# Substitutions in an antibody Fv against a bacteriocin immunity protein

The surface covered by this antibody Fv was a mostly helical face of a bacteriocin immunity protein from Lacticaseibacillus. It centred on the N-terminal helix, where exposed aliphatic side chains lay beside charged ones, and extended onto two other helical stretches, one of them acidic.

Target sequence: MDEKQAIIVKMLELQHLFGEQTDGTAQMIVLKIKQAIDKLASKRTQGMNIGPQVRSIGYFIRDEMREHHYQLTLEQQTVLLDMESKALDIERKFQPGLALSRIIPF

Starting Fv: VH: QVQLVQSGAEVKKPGASVKVSCKASGYTFEYYFINWVRQAPGQGLEWMGWILAYIDLTNYAQKVQGRVTMTADTSTSTAYMDLRSLRSDDTAVYYCARSPPGLWDLALDVWGQGTTVTVSS VL: DIVMTQTPLSLSVTPGQPASISCKSSQSLLDSRGHTLLYWYLQKPGQPPQLLIYKASNRFSGVPDRFSGSGSGTDFTLKISRVEAEDVGIYYCMQGNLDSATFGQGTKVEIK

In silico complex, binder last:
């Protein structure tokens, strides 16, 4: 499994966890994850595009947590942080001199 | 309701191939792993590998590597397992089973009914 | 290769009595996220296997609370607090991740 494939599997994992909920925020998270997966599954997507797609998901979730007091389950939080950490590791391989920590604490 | 329905029993000679189908319904087929597990008569369970159709990714158990091909058709929500160069010890019931990508990967939560493959001279 | 060893291989239980099945792995089943990748299945006569327990101790949906899983590292136990007639069959432990999966040999549970 290459690194892009591994990230897509992590996105599917996160999508599954939110997909078991029926609230509007969970539905929007599921949609954002779907959009990211579809973009990354394109054969034209390079490894550099993984970071932006993962961050788009993470920023939306954190905005909901901050502005609407949205609560994550422990498992949702764990998978999100693991996905973001793996995306950072991948990004450092493509841009080792420019890689920055982008995992935002809860 | 989530369901996996497999093709019917097969009788094959040594050296032939068999292709078992597994049709999924009630969920988004390509987002979940389809695993293949076999059980020889009177024996335990043996995992053979999985396919994730969304990214066309497969992984095969070492014992069957080189003899097995797993494929999927997302338009019909059907997974296939093709086992080549059959031997008498390939006689078994072959199951497909779903696992989610998310909750650590091989929780085989839904199983097909099984397909009996008999390899005899 | 991870070897999964079940004991006993066969068990006869008086209805209403407890049963306990051991599963030992040749390596720790703890993953980097802190999950224990150990699963229990029941195969009733003439049926495909069904998931009972995932990640060592979590009951799958619809599984009665008389079933419980425990253990960590390399030593795991499935307990049935009061065996019923519908619990007969072969119990399998399994370890697995995306790279490989291995079942134990199975434990046949019968009512005497």
């Amino acid at each position: 499994m290459d690194e892009k494939q591994a990230i897509i599997v992590k996105m599917l994992e996160l999508q599954h966890l939110f997909g078991e909920q029926t609230d509007g925020t969970a539905q929007m998270i599921v949609l954002k994850i779907k959009q990211a997966i579809d973009k990354l599954a394109s054969k034209r997507t390079q490894g550099m595009n993984i970071g932006p797609q993962v961050r788009s998901i993470g920023y939306f979730i954190r905005d909901e947590m901050r502005e609407h007091h949205y609560q994550l389950t422990l498992e949702q939080q764990t998978v999100l942080l693991d996905m973001e950490s793996k995306a950072l590791d991948i990004e450092r391989k493509f841009q080792p001199g420019l890689a920055l920590s982008r995992i935002i604490p809860f | 309701q989530v369901q996996l329905v497999q093709s019917g029993a097969e009788v094959k000679k040594p050296g032939a191939s068999v292709k078992v189908s597994c049709k999924a319904s009630g969920y988004t087929f390509e987002y979940y792993f389809i695993n293949w597990v076999r059980q020889a008569p009177g024996q335990g369970l043996e995992w053979m590998g999985w396919i994730l159709a969304y990214i066309d990714l497969t992984n095969y158990a070492q014992k069957v590597q080189g003899r097995v091909t797993m494929t999927a058709d997302t338009s019909t929500s059907t997974a296939y397992m093709d086992l080549r160069s059959l031997r008498s010890d390939d006689t078994a019931v072959y199951y497909c089973a779903r696992s989610p990508p998310g909750l650590w990967d091989l929780a085989l939560d839904v199983w097909g009914q099984g397909t009996t493959v008999t390899v005899s001279s | 290769d991870i070897v999964m060893t079940q004991t006993p291989l066969s068990l006869s239980v008086t209805p209403g009595q407890p049963a306990s099945i051991s599963c030992k792995s040749s390596q720790s089943l703890l993953d980097s996220r802190g999950h224990t990748l150990l699963y229990w299945y029941l195969q009733k006569p003439g049926q495909p296997p069904q998931l009972l327990i995932y990640k060592a101790s979590n009951r799958f949906s619809g599984v009665p609370d008389r079933f419980s899983g425990s253990g960590s590292g390399t030593d795991f136990t499935l307990k049935i607090s009061r065996v019923e007639a519908e619990d007969v069959g072969i119990y399998y432990c399994m370890q697995g991740n995306l790279d490989s999966a291995t079942f134990g040999q199975g434990t046949k549970v019968e009512i005497k």

The structures were computed and every statement about binding was inferred from them; nothing was measured. Numbering is sequential along each chain and follows no antibody scheme.

In the starting model, heavy Tyr31, Leu52, Tyr54 and Pro101 gathered around target Leu12. Heavy Ile55 lay against target Gln5 and Ile8, and heavy Tyr32 hydrogen-bonded to target His16. Light Arg33 and Lys55 formed salt bridges with target Glu13 and Glu75, respectively. Each variant was made from the best design so far, the incumbent, and compared with it.

## Heavy Pro101→Lys

When heavy Pro101→Lys was put into the binder, predicted affinity fell sharply. This CDR-H3 proline had rested against target Leu12 and Glu13. The variant could not be placed reliably on the target, so its contacts were unknown, but a long, charged side chain probably made a poor substitute for a compact ring that also restrained the loop. Proline stayed.

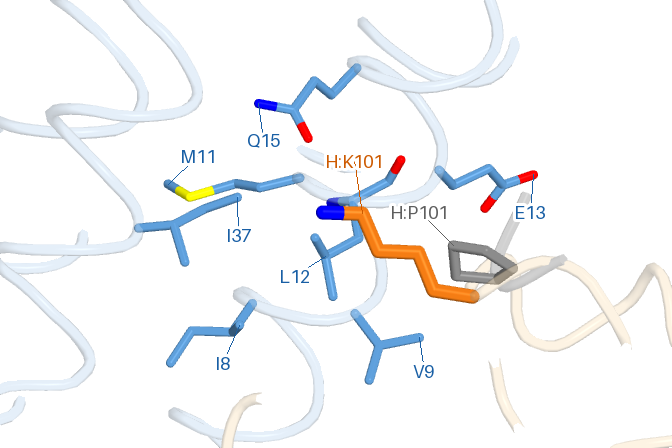
Heavy Pro101→Lys laid onto the earlier pose near target Leu12 and Glu13, with the old side chain gray, the new one orange and target residues blue. Here and below, any dashes link polar atoms that lie close in one sampled model; only those that persist from model to model count as bonds in the text.

## Heavy Tyr54→Leu

With heavy Tyr54→Leu, the predicted affinity rose. In CDR-H2, leucine kept the tyrosine's packing against target Leu12 and Ile37 and gave up its hydrogen bond to target Asp38. Elsewhere, light Arg33 gained a salt bridge to target Glu75, and heavy Trp50 lost contact with target Met1. The aliphatic patch apparently needed neither a ring nor a hydroxyl, and Leu54 was carried forward.

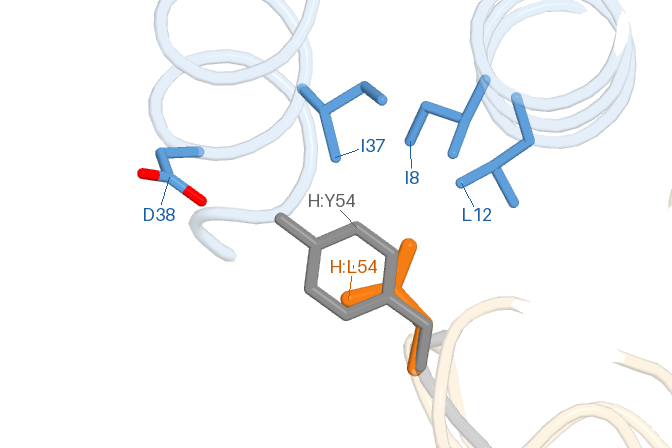
Heavy Tyr54→Leu beside target Leu12, Ile37 and Asp38.

## Heavy Leu103→Ser

In terms of predicted binding, heavy Leu103→Ser left the binder on par with the incumbent. The CDR-H3 leucine had covered target Met1, Val9 and Lys10, whereas serine only grazed target Lys10 and Glu13. The hydrogen bond from heavy Tyr32 to target His16 also disappeared. The contacts did not explain why these losses cost so little, and the incumbent kept its leucine.

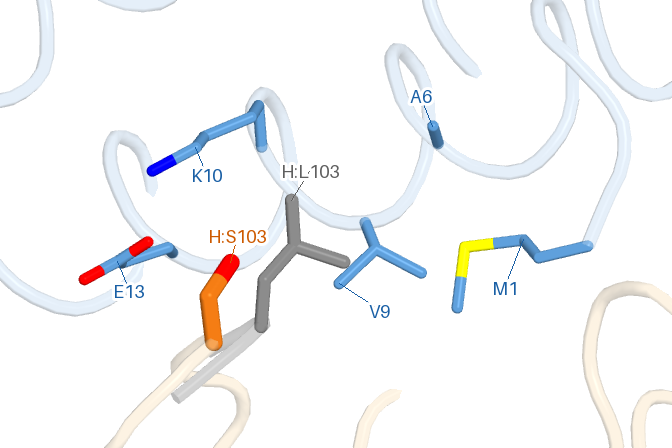
Heavy Leu103→Ser near target Met1, Val9, Lys10 and Glu13.

## Heavy Leu52→Phe

When heavy Leu52→Phe was introduced, computed affinity dropped steeply. Leucine had reached from CDR-H2 to target Leu12, and with phenylalanine no dependable arrangement of the complex emerged. Several binder side chains converged on that spot, so there may have been no room for a rigid ring. The substitution was discarded.

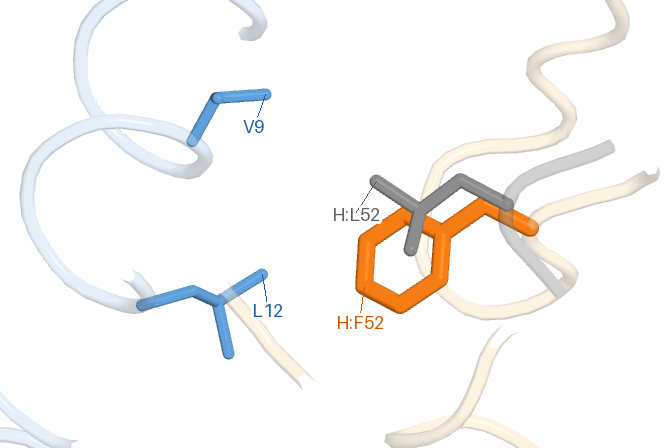
Heavy Leu52→Phe with target Val9 and Leu12.

## Light Arg33→Tyr

With light Arg33→Tyr, the modelled affinity fell. The CDR-L1 arginine had paired with target Glu13 and Glu75, despite lying near the positive charge of target Lys10. Tyrosine instead leaned on target Asp82 and hydrogen-bonded to it and to target Lys86. These neutral interactions presumably could not repay the lost salt bridges, and arginine was retained.

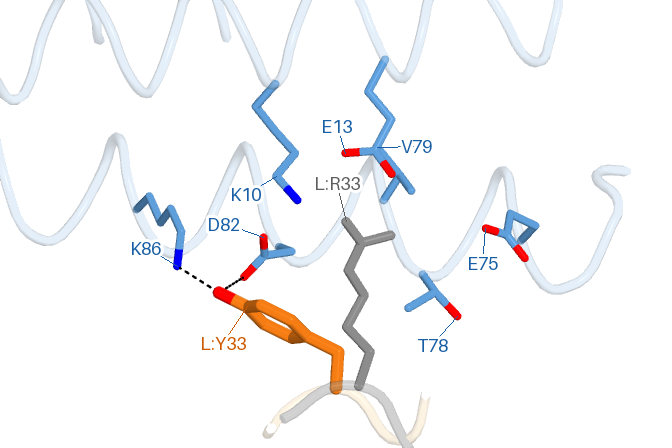
Light Arg33→Tyr among target Lys10, Glu13, Glu75, Asp82 and Lys86.

## Heavy Gly102→Ser

For predicted binding, heavy Gly102→Ser made the binder superior to the incumbent. Glycine had only brushed target Val9 and Glu13, while serine hydrogen-bonded to that glutamate. A small hydroxyl suits a nearby carboxylate, and replacing glycine may also have steadied CDR-H3. This variant became the incumbent.

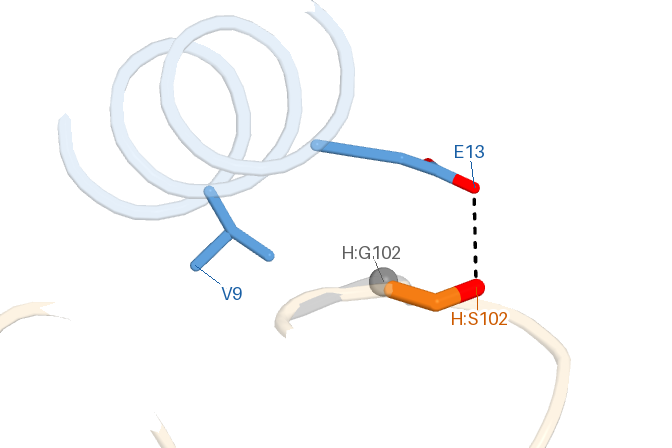
Heavy Gly102→Ser beside target Val9 and Glu13.

## Heavy Tyr31→Asn and Pro101→Ser

When heavy Tyr31→Asn and Pro101→Ser went in together, predicted affinity fell a long way. In the incumbent, the CDR-H1 tyrosine lay on target Leu12 and Gln15, and the proline on target Leu12, Glu13 and His16. The variant yielded no trustworthy complex. Two small polar residues probably left the target's leucine poorly covered, though the blame could not be divided. Neither was kept.

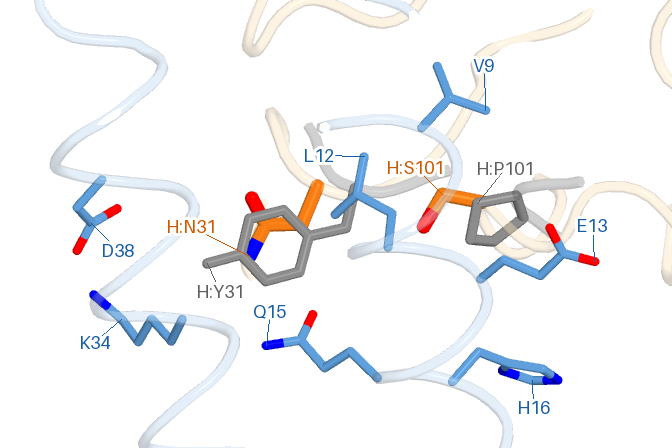
Heavy Tyr31→Asn and Pro101→Ser around target Leu12, Glu13, Gln15 and His16.

## Heavy Leu57→Tyr

With heavy Leu57→Tyr, the computed affinity was much lower. Leucine in CDR-H2 had touched target Met1. Tyrosine kept that contact, hydrogen-bonded to the methionine's backbone and reached target Gln5. Meanwhile, heavy Trp104 came against target Glu13 and heavy Pro101 lost its contact there. The larger residue may have gained at the edge by disturbing the centre, and leucine stayed.

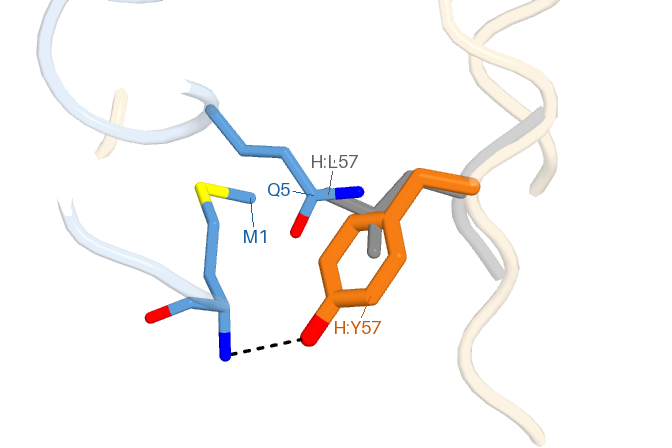
Heavy Leu57→Tyr next to target Met1 and Gln5.

## Heavy Tyr31→Phe and Leu52→Val

In modelled binding, heavy Tyr31→Phe with Leu52→Val made the binder far inferior to the incumbent. Phenylalanine preserved the packing on target Leu12 and Gln15, but the shorter valine scarcely reached Leu12. Heavy Pro101 again came away from target Glu13, while light Arg33 picked up target Thr78. Looser packing by valine was a plausible cause, although the missing tyrosine hydroxyl was not tested alone. Both substitutions were dropped.

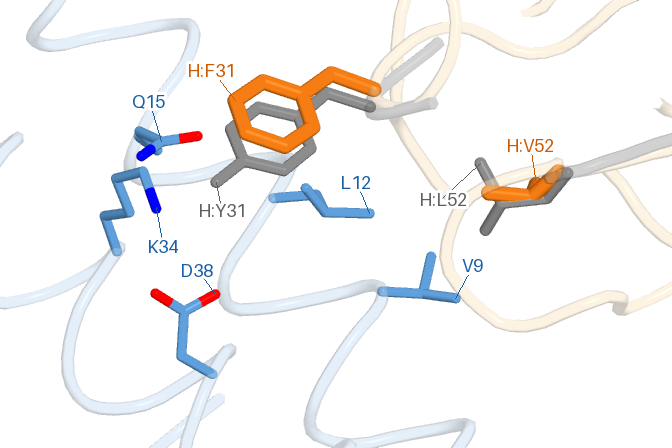
Heavy Tyr31→Phe and Leu52→Val near target Val9, Leu12 and Gln15.

## Heavy Trp104→Ser and Ala107→Thr

When heavy Trp104→Ser and Ala107→Thr were put into CDR-H3, predicted affinity rose. Neither original residue had a persistent contact with the target. Afterwards the serine just skimmed target Glu13 and the threonine remained clear, so direct contacts did not account for the gain. An effect on loop shape was possible, and the two were carried forward together.

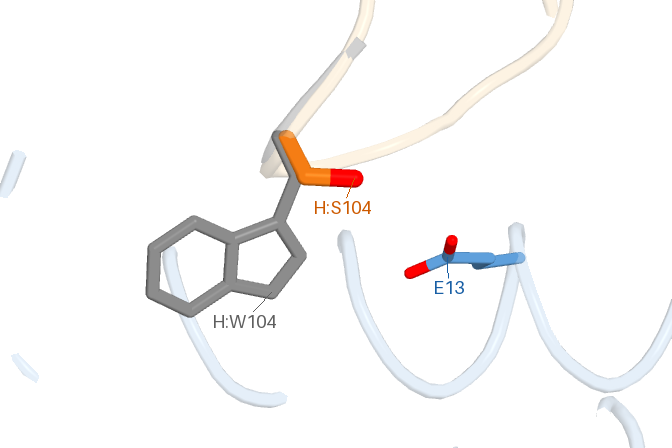
Heavy Trp104→Ser with target Glu13.

## Heavy Phe33→Tyr

With heavy Phe33→Tyr, the expected affinity stayed about where it was. This CDR-H1 ring made only glancing contact with target Val9 in the incumbent, and tyrosine did the same. The added hydroxyl found no partner on the target, and phenylalanine remained.

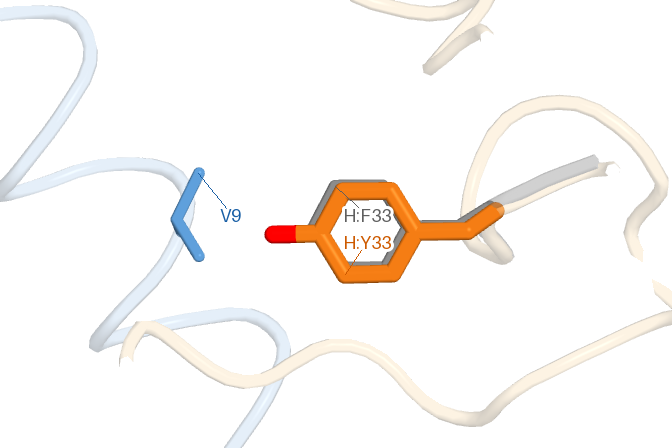
Heavy Phe33→Tyr beside target Val9.

## Heavy Pro101→Leu

In terms of predicted binding, heavy Pro101→Leu put the binder far below the incumbent. Proline had fitted against target Leu12, Glu13 and His16, whereas the leucine variant had no convincing placement. Hydrophobicity alone thus seemed insufficient, which pointed to proline's shape or its hold on the backbone. The incumbent was unchanged.

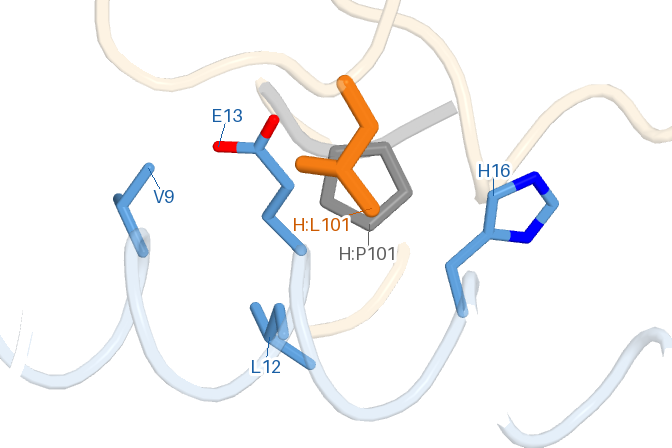
Heavy Pro101→Leu near target Leu12, Glu13 and His16.

## Heavy Tyr31→Met and light His35→Thr

When heavy Tyr31→Met and light His35→Thr were introduced, computed affinity fell. Methionine still met target Leu12 but lost the tyrosine's contact with target Gln15. In CDR-L1, histidine had hydrogen-bonded to target Glu75, and threonine made no lasting contact. Either loss could have mattered, and neither substitution was adopted.

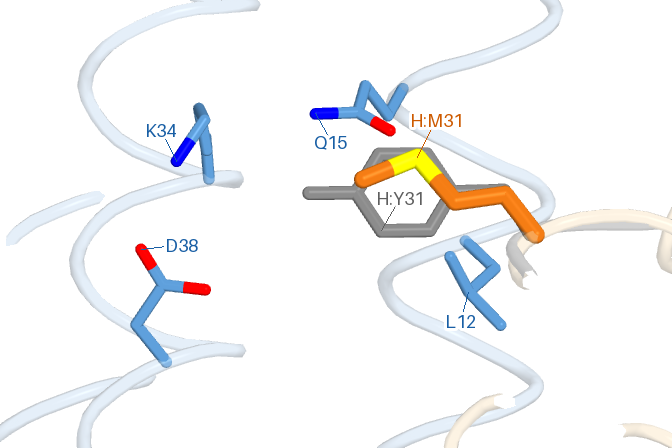
Heavy Tyr31→Met with target Leu12 and Gln15.

## Heavy Leu106→Ile

With heavy Leu106→Ile, the modelled affinity held. Neither isomer engaged the target consistently from this CDR-H3 position, so moving the branch point probably changed little at the interface. Leucine was kept.

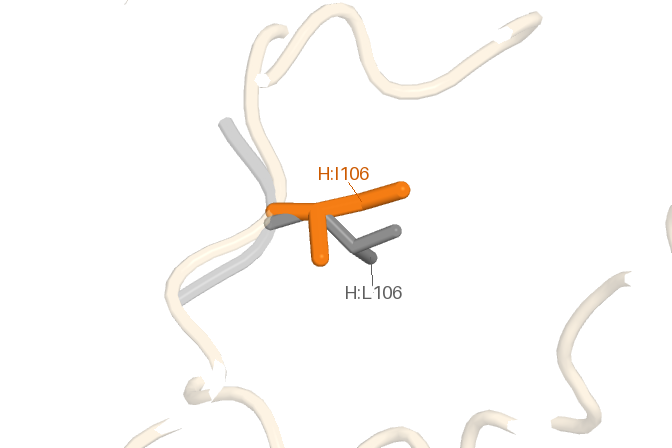
Heavy Leu106→Ile, with no target residue near enough to be drawn.

## Heavy Pro101→His and Leu103→Trp

For predicted binding, heavy Pro101→His with Leu103→Trp left the binder far behind the incumbent. Between them, the original residues had covered target Met1, Val9, Lys10, Leu12, Glu13 and His16. With two bulky aromatics in CDR-H3, the binding geometry became uncertain. This resembled the other proline replacements, though tryptophan may have contributed, and both were set aside.

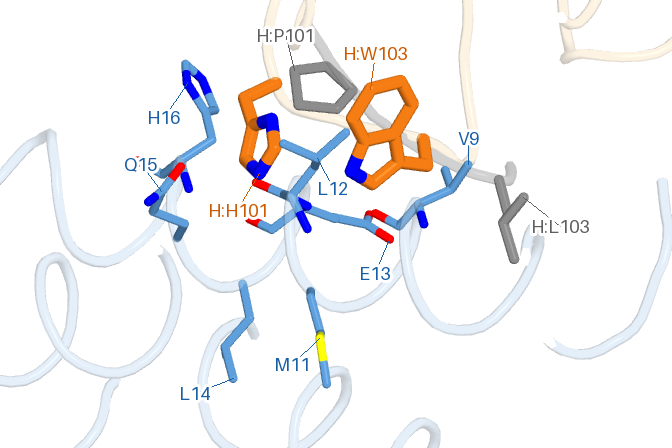
Heavy Pro101→His and Leu103→Trp laid onto the earlier pose near target Val9, Leu12, Glu13 and His16.

## Heavy Leu103→Ser between Ser102 and Ser104

When heavy Leu103→Ser was put into this incumbent, predicted affinity rose. Leucine's packing on target Met1, Val9 and Lys10 gave way to hydrogen bonds with target Glu13 from both the serine's side chain and its backbone. The same substitution had been neutral before heavy Ser102, Ser104 and Thr107 were present, so the altered loop presumably aimed it better at the carboxylate. Ser103 was carried forward.

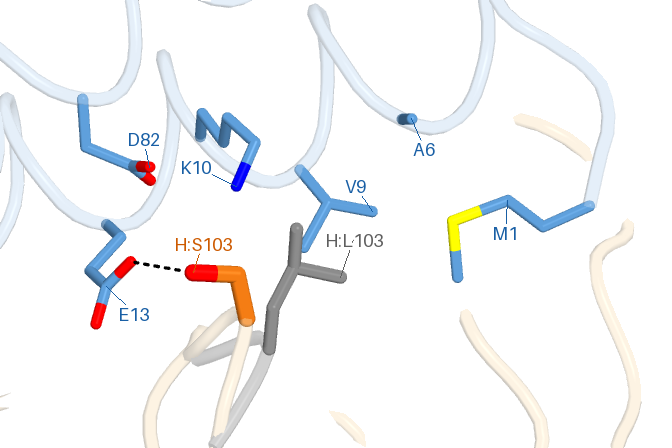
Heavy Leu103→Ser among target Met1, Val9, Lys10 and Glu13.

## Light His35→Glu

With light His35→Glu, the computed affinity was essentially unchanged. The histidine's hydrogen bond to target Glu75 vanished and glutamate found no stable partner, while heavy Ser103 gained a hydrogen bond to target Lys10. Either the new bond compensated or the old one had been worth little. Histidine stayed.

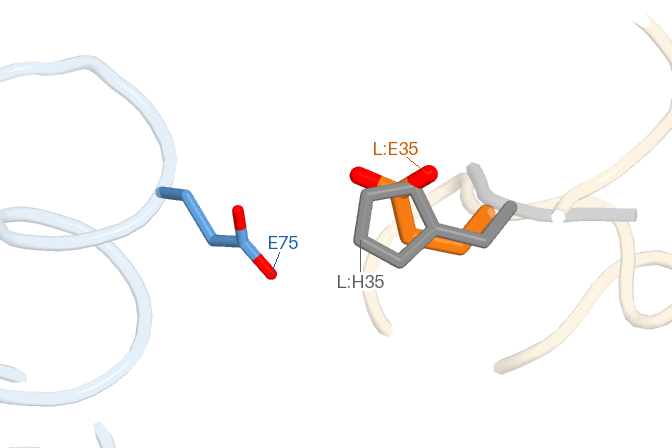
Light His35→Glu near target Glu75.

## Heavy Leu57→Ile and Ser102→Gly

In modelled binding, heavy Leu57→Ile with Ser102→Gly made the binder inferior to the incumbent. Isoleucine kept the contact with target Met1 and added target Gln5. Glycine gave up the hydrogen bond to target Glu13, and heavy Asp105 now lay near that like-charged glutamate. Serine's earlier advantage made its removal the likelier cause, although isoleucine was not tested separately. Neither was retained.

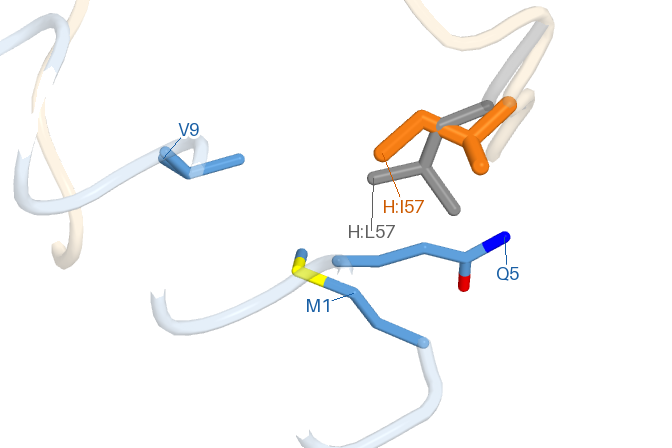
Heavy Leu57→Ile beside target Met1, Gln5 and Val9.

## Heavy Leu54, Ser102, Ser103, Ser104 and Thr107 together

The best design overall carried heavy Tyr54→Leu, Gly102→Ser, Leu103→Ser, Trp104→Ser and Ala107→Thr. It was predicted to bind far better than the start, and its interface was modelled with confidence.

Final Fv: VH: QVQLVQSGAEVKKPGASVKVSCKASGYTFEYYFINWVRQAPGQGLEWMGWILALIDLTNYAQKVQGRVTMTADTSTSTAYMDLRSLRSDDTAVYYCARSPPSSSDLTLDVWGQGTTVTVSS VL: DIVMTQTPLSLSVTPGQPASISCKSSQSLLDSRGHTLLYWYLQKPGQPPQLLIYKASNRFSGVPDRFSGSGSGTDFTLKISRVEAEDVGIYYCMQGNLDSATFGQGTKVEIK

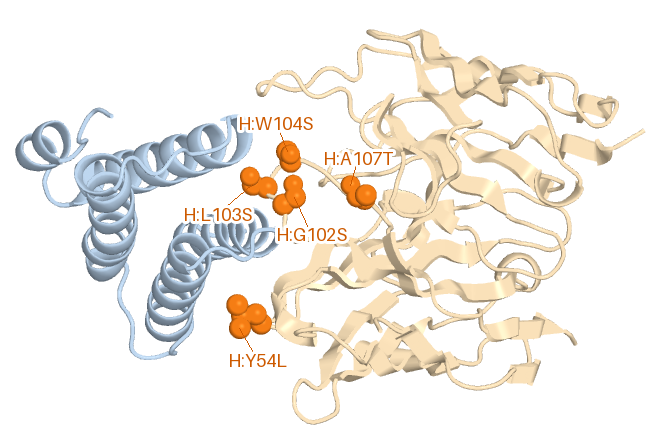
The whole final complex, with the target pale blue, the binder pale orange and side chains that differ from the start as orange spheres.

The predictions favored a closely fitted hydrophobic collar around target Leu12, made of heavy Tyr31, Leu52, Leu54 and Pro101. Heavy Tyr32 and Pro100 flanked it at target His16, and heavy Ile55 and Leu57 covered the N-terminal end. At target Glu13 they favored small hydrogen-bond donors, namely heavy Ser102 and, in the altered loop, Ser103. Light Arg33 supplied positive charge to target Glu13 and Asp82 in the final model, as light Lys55, which was never varied, did to target Glu75.

The substitutions tried singly at heavy 33, heavy 106 and light 35 made little predicted difference. The predictions argued against replacing heavy Pro101, changing the size of heavy Leu52, putting tyrosine at heavy 57 or trading light Arg33 for a neutral ring. Variants lacking heavy Tyr31 also did worse, though each carried a second substitution. On this surface, extra contacts at the rim appeared to matter less than a snug fit on the target's exposed leucine and well-placed polar partners for the glutamate beside it.